Client: The target is the LexA repressor from the Patescibacteria group: MNLTKKQAKVLSFLKKFYEKHGYAPSLNEIAQSFDISIPTAQGYLQALVLKGVISRHQNKPRSIVFKTEKPKNMTVSIPLMGVISAGEGIIVNEESEPELMEAPATMIISGFNHYALRVSGFSMVQDGIMDGDTIVVRQQAVANPGDTIVAILKGGFEEKATLKRFYPKNDLIELRPRNPLMKSIKINPEDMEIRGKFVGLIRDV

The starting minibinder is: DKDEEVYIRVINSQLRKLLEKLLENPEEGREELKNFVIAAAELGFSAEEIIKMIREQAEALYRERQEKRR

Consultant: All structures and binding effects here are computed, not measured.

Client: What does K17I/F36V do as a first step?

Consultant: The binder's Lys17, in helix 1, hydrogen-bonds to the backbone of target Met192, and Phe36, in helix 2, rests on target Val142. The pair underperforms in silico. Ile17 meets Glu193 but cannot make that bond, and the smaller Val36 leaves Val142, so either swap could be responsible.

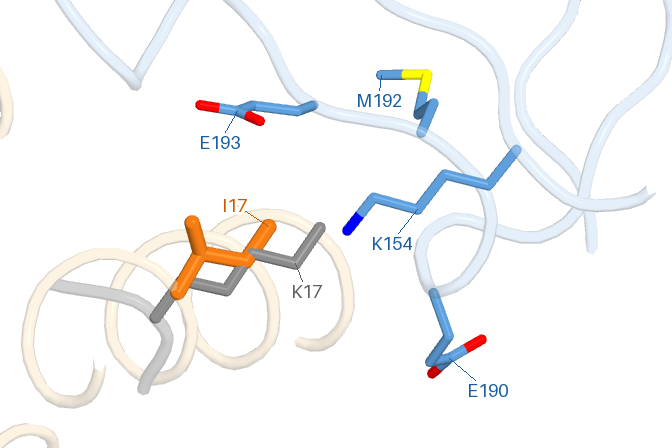
K17I near target Lys154, Met192 and Glu193, with the old side chain gray, the new one orange and target residues blue. The close-ups each come from a single predicted structure, whose polar contacts are dashed; the text counts only contacts that most of the models share.

Client: And K17R/L18I?

Consultant: Lys17 also lies near the like-charged target Lys154, while Leu18 grazes target Ala141. Predicted binding is stronger, making this the parent sequence. Arg17 forms a salt bridge with Glu193, despite having target Arg195 nearby. Ile18 still only grazes Ala141, so the bridge is the likelier cause.

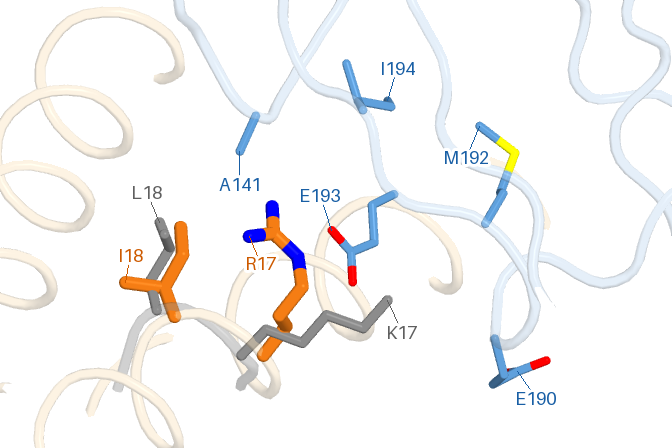
K17R/L18I with target Ala141, Met192 and Glu193.

Client: What about K2R/A40H?

Consultant: Lys2, at the start of helix 1, leans on target Asn170, and Ala40, in helix 2, brushes target Val142. The predicted loss is large, and the parent sequence stays. The variant has no reliable placement on the target, so contacts cannot explain why.

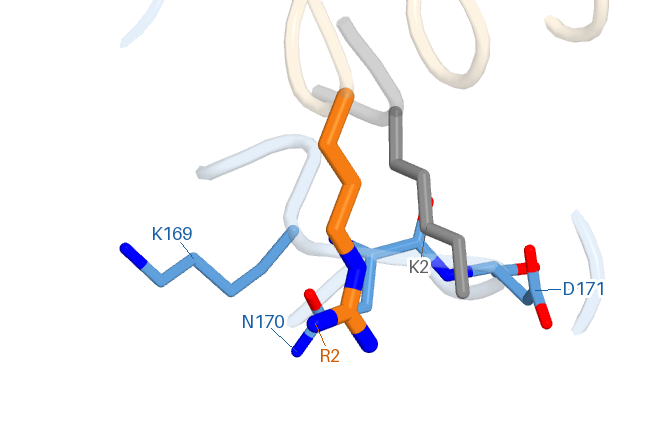
K2R, laid onto the earlier pose, by target Lys169, Asn170 and Asp171.

Client: How does V10F/L43I fare?

Consultant: Val10, in helix 1, sits against target Phe166, Ile173 and Pro189. Leu43, in helix 2, covers the target loop from Val142 to Asn144. This step brings a predicted gain, and both swaps carry forward. Phe10 also reaches Val142, Met192 and Ile194, while Ile43 keeps the same partners. Filling that hydrophobic patch more fully probably outweighs the contacts that the binder's Gln14 gives up.

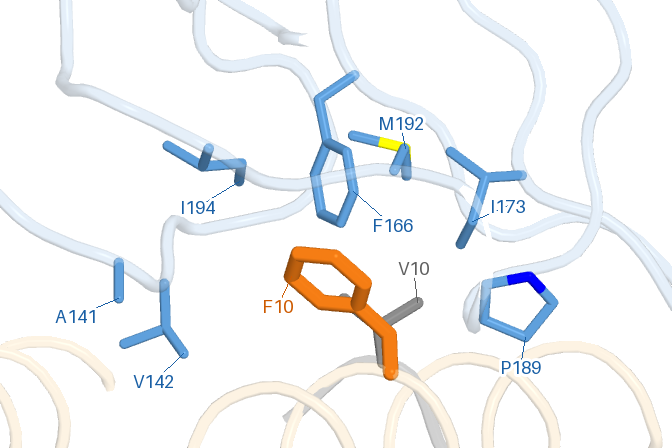
V10F among target Val142, Phe166, Ile173, Pro189, Met192 and Ile194.

Client: What happens with R17K/A39D?

Consultant: Arg17 pairs with target Glu193, and Ala39, in helix 2, lightly touches target Phe112, Gln140 and Val142. Predicted binding is weaker, so neither swap stays. Lys17 bonds to the backbone of Glu190 and Met192 but loses the salt bridge. Asp39 bonds to the Ala141 backbone, yet placing a charge near nonpolar residues may carry a cost.

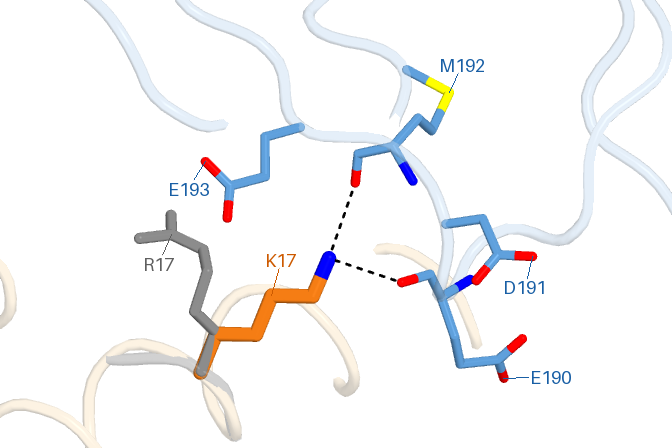
R17K, with the old binder laid onto the new pose, near target Glu190, Met192 and Glu193.

Client: And K2E/F36Q?

Consultant: Lys2 contacts target Asn170, and Phe36 contacts target Val142. The variant underperforms badly in silico and is dropped. Glu2 still meets Asn170, and Gln36 touches Ala141 and Val142, so the contacts say little. A polar amide may cover Val142 poorly, or the charge reversal may hurt.

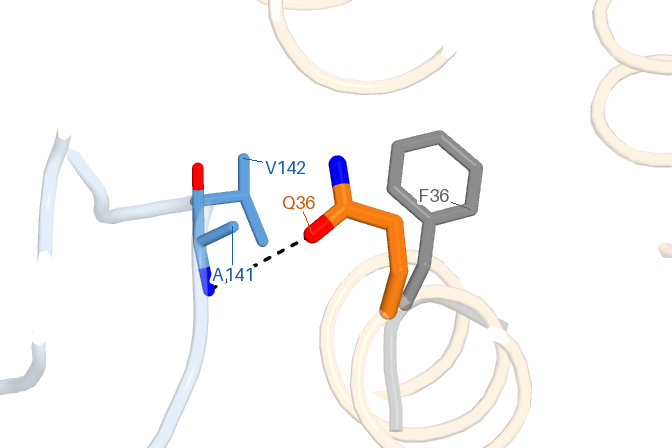
F36Q beside target Ala141 and Val142.

Client: What does I18F/A40M do?

Consultant: Both positions are peripheral, with Ile18 skimming target Ala141 and Ala40 skimming target Val142. Predicted binding is about level, and the parent sequence stands. Phe18 settles on Ala141 and Met40 remains marginal, while the binder's Phe10 loses Ile173. Extra bulk at these edges seems to buy little.

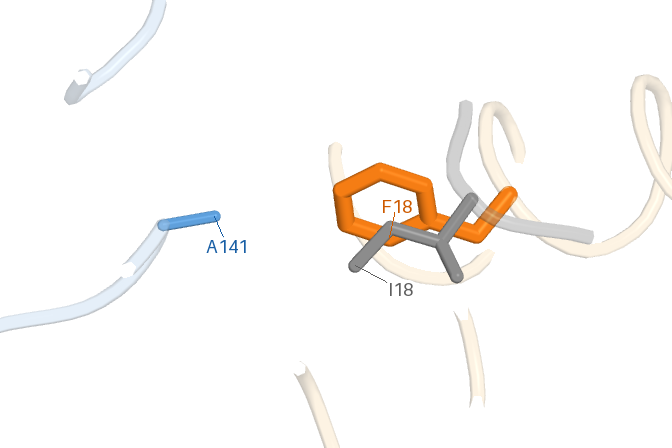
I18F next to target Ala141.

Client: How about E31L/A39E?

Consultant: In helix 2, Glu31 hydrogen-bonds to target Asn113, and Ala39 just reaches target Phe112, Gln140 and Val142. There is no clear predicted change, so neither is kept. Glu39 lies against those residues and bonds to the backbone of Ala141 and Val142, while Leu31 gives up its bond. The effects may cancel.

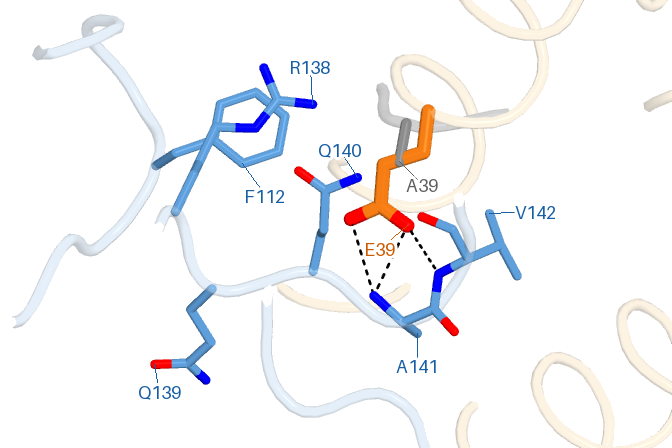
A39E with target Phe112, Gln140, Ala141 and Val142.

Client: And D3N/A39L?

Consultant: Asp3, in helix 1, makes a salt bridge with target Lys169 and bonds to the Asn170 backbone, while Ala39 makes only its light contacts. The variant ties with the parent sequence in silico and is set aside. Asn3 keeps the backbone bond without the bridge. Leu39 packs against Phe112, Gln140 and Val142, but the binder's Glu42 loses its bridge to target Arg138. Better packing may offset the lost charge pairs.

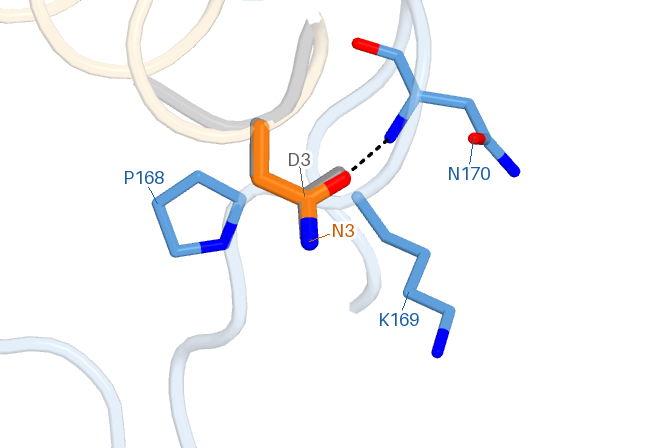
D3N by target Pro168, Lys169 and Asn170.

Client: What comes of F10P/S13T?

Consultant: Phe10 fills the target's hydrophobic patch, and Ser13, a turn along helix 1, touches target Glu190. Predicted binding is far weaker, and the pair is discarded. No dependable binding arrangement emerges. Proline removes the ring and tends to break helices, making it the likelier culprit.

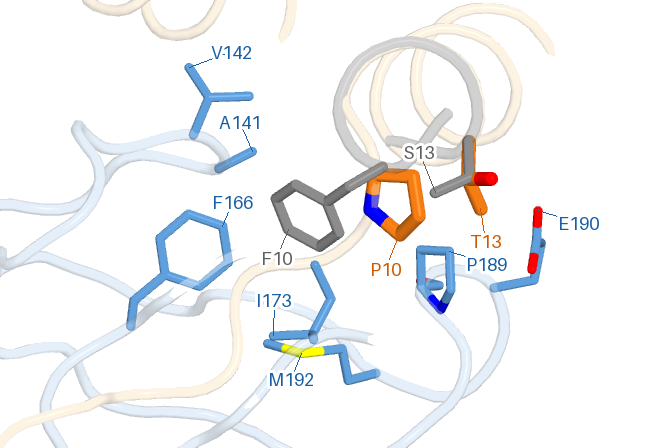
F10P/S13T, laid onto the earlier pose, near target Phe166, Ile173, Pro189 and Glu190.

Client: What about D3L/F10Y?

Consultant: Asp3 holds target Lys169 and Asn170, and Phe10 spans the patch that includes target Phe166 and Ile173. The result is a predicted loss, leaving the parent sequence unchanged. Leu3 makes no stable contact. Tyr10 bonds to the backbone of Ala141 and Ile194 but leaves Phe166 and Ile173, so satisfying its hydroxyl may draw the ring out of position.

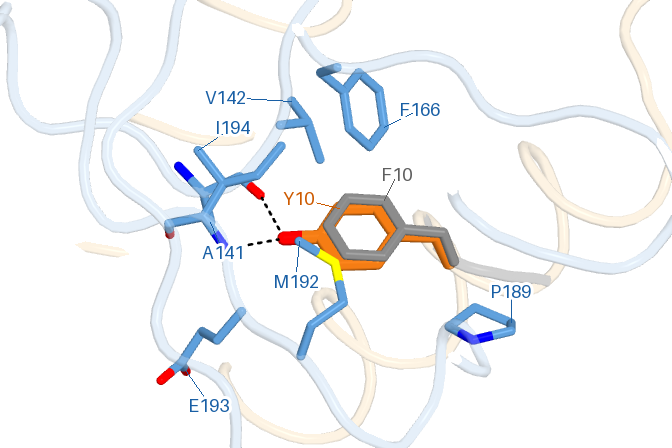
F10Y with target Ala141, Phe166, Met192 and Ile194.

Client: And Y7L/F10V?

Consultant: Tyr7, in helix 1, bonds to the backbone of target Ala143 and lies on Pro145, Phe166 and Pro168, beside Phe10's patch. This step shows a steep predicted loss and is rejected. Leu7 keeps the packing partners but has no hydroxyl for the bond, and Val10 falls short of Val142, Met192 and Ile194. Both losses plausibly contribute.

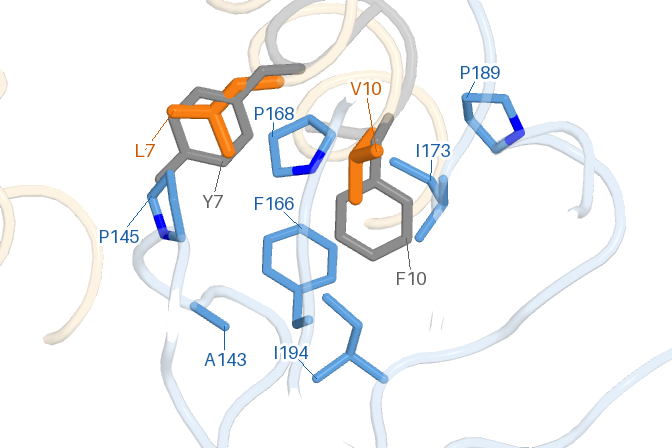
Y7L/F10V near target Ala143, Pro145, Phe166, Ile173 and Ile194.

Client: How does R9N/I43T turn out?

Consultant: Arg9, in helix 1, rests on target Pro189 and forms a salt bridge with Glu190. Ile43 covers target Val142, Ala143 and Asn144. Predicted binding is much weaker, so the parent sequence holds. Asn9 loses steady contact, and Thr43 retains only Asn144. These shorter side chains probably sacrifice both charge pairing and nonpolar cover.

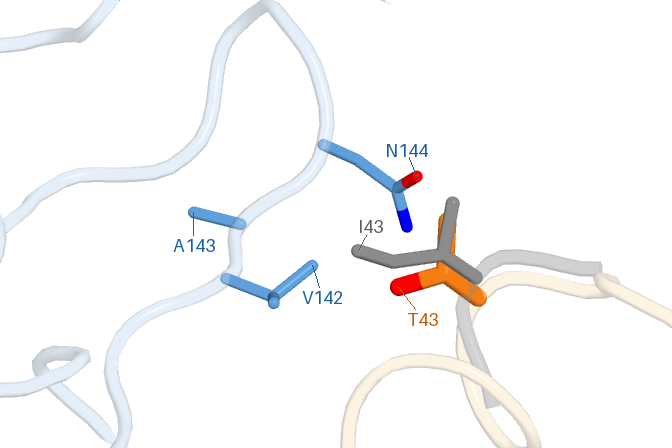
I43T along target Val142, Ala143 and Asn144.

Client: What does V6L/F10Y do?

Consultant: Val6, in helix 1, nestles among target Pro168, Asn170, Asp171, Leu172 and Pro189, a turn from Phe10 in its patch. The pair underperforms by a wide margin in silico and is not kept. Leu6 trades Asn170 for Lys169 and Ile173, and Tyr10 again leaves Phe166 and Ile173. Leucine may crowd this spot, though its effect cannot be separated from tyrosine's.

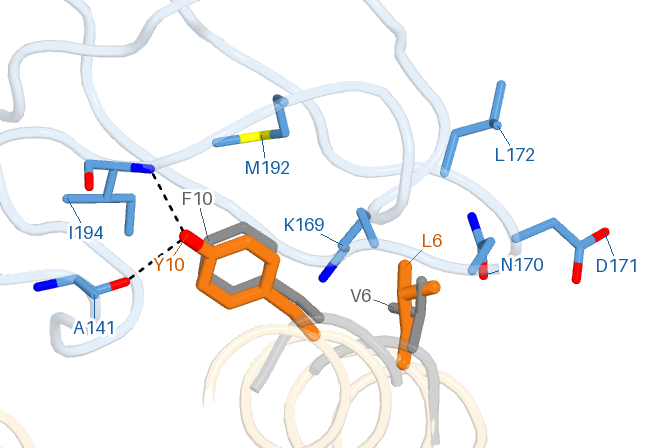
V6L/F10Y with target Lys169, Asn170, Leu172, Met192 and Ile194.

Client: And N35V/A39V?

Consultant: In helix 2, Asn35 skims target Gly111, Phe112, Asn113 and Gln139, while Ala39 skims Phe112, Gln140 and Val142. This variant outperforms in silico and becomes the parent sequence. Both valines press against Phe112 and Gln140, and Val39 also meets Val142. Compact nonpolar side chains appear to turn loose contact into snug packing, although the credit belongs to the pair.

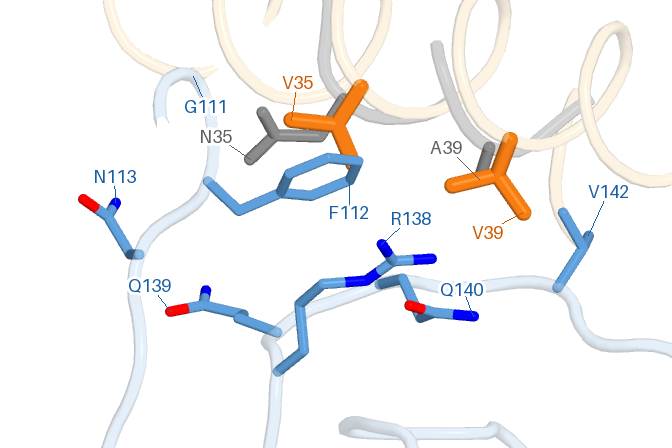
N35V/A39V with target Phe112, Gln140 and Val142.

Client: What about Y7I/R9Y?

Consultant: Tyr7 bonds to the backbone of target Ala143, and Arg9 pairs with target Glu190. Predicted binding weakens, and the swaps are left behind. Ile7 and Tyr9 keep the nonpolar partners but lose both polar links, and the binder's Asp3 lets go of Lys169. Packing alone seems unable to replace those interactions.

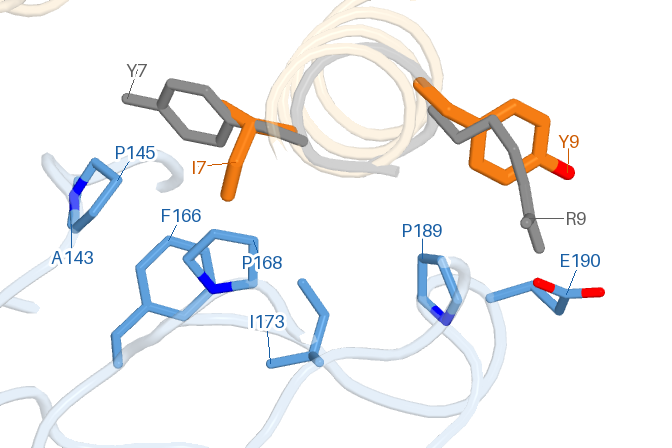
Y7I/R9Y near target Ala143, Phe166, Pro189 and Glu190.

Client: And E31R/I43K?

Consultant: Glu31 now only brushes target Gly111, and Ile43 lies on target Val142 and Ala143. The predicted loss is heavy, so the parent sequence remains. Arg31 hardly reaches Asn113, and Lys43 shifts to Asn144 and Pro145. The binder's Tyr7 loses its Ala143 bond and Phe10 loses Val142, suggesting that a charge at position 43 unsettles the neighboring contacts.

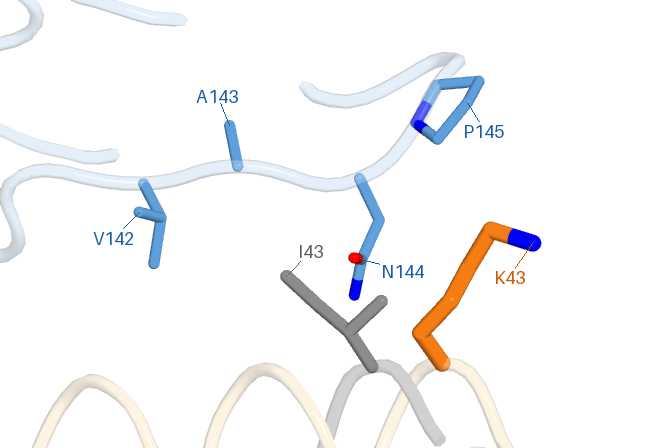
I43K along target Val142, Ala143, Asn144 and Pro145.

Client: Which design is best overall?

Consultant: The one carrying V10F/K17R/L18I/N35V/A39V/L43I, which far outperforms the start in silico and has a confidently modelled interface: DKDEEVYIRFINSQLRRILEKLLENPEEGREELKVFVIVAAEIGFSAEEIIKMIREQAEALYRERQEKRR

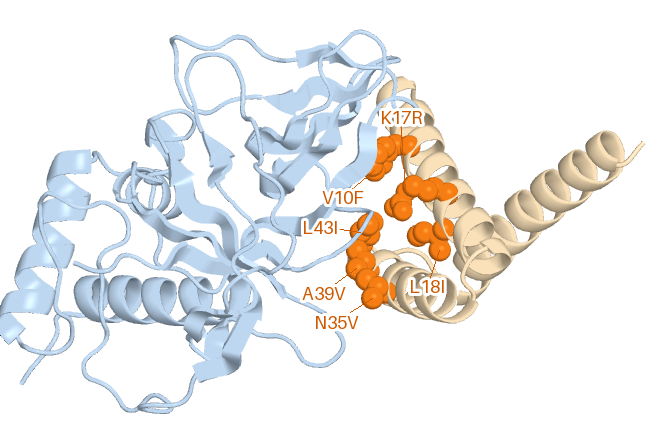
The final complex, with the target pale blue, the binder pale orange and side chains changed from the start as orange spheres.

Client: So what does this target want from a binder?

Consultant: On helix 1, the predictions favor Phe10 in the target's hydrophobic patch around Phe166, Ile173 and Ile194, with a compact Val6 nearby and Tyr7 bonding to the Ala143 backbone. Arg9 and Arg17 pair with target Glu190 and Glu193, and position 3 suits aspartate or asparagine, which can bond to the Asn170 backbone.

On helix 2, they favor nonpolar cover, with Val35 and Val39 against target Phe112 and Gln140, and Phe36 and Ile43 over target Val142.

They disfavor proline, tyrosine or valine at position 10, polar side chains at 36 or 43, and giving up the polar links at 7, 9 and 17. Because the swaps all come in pairs, these single-position preferences remain inferences.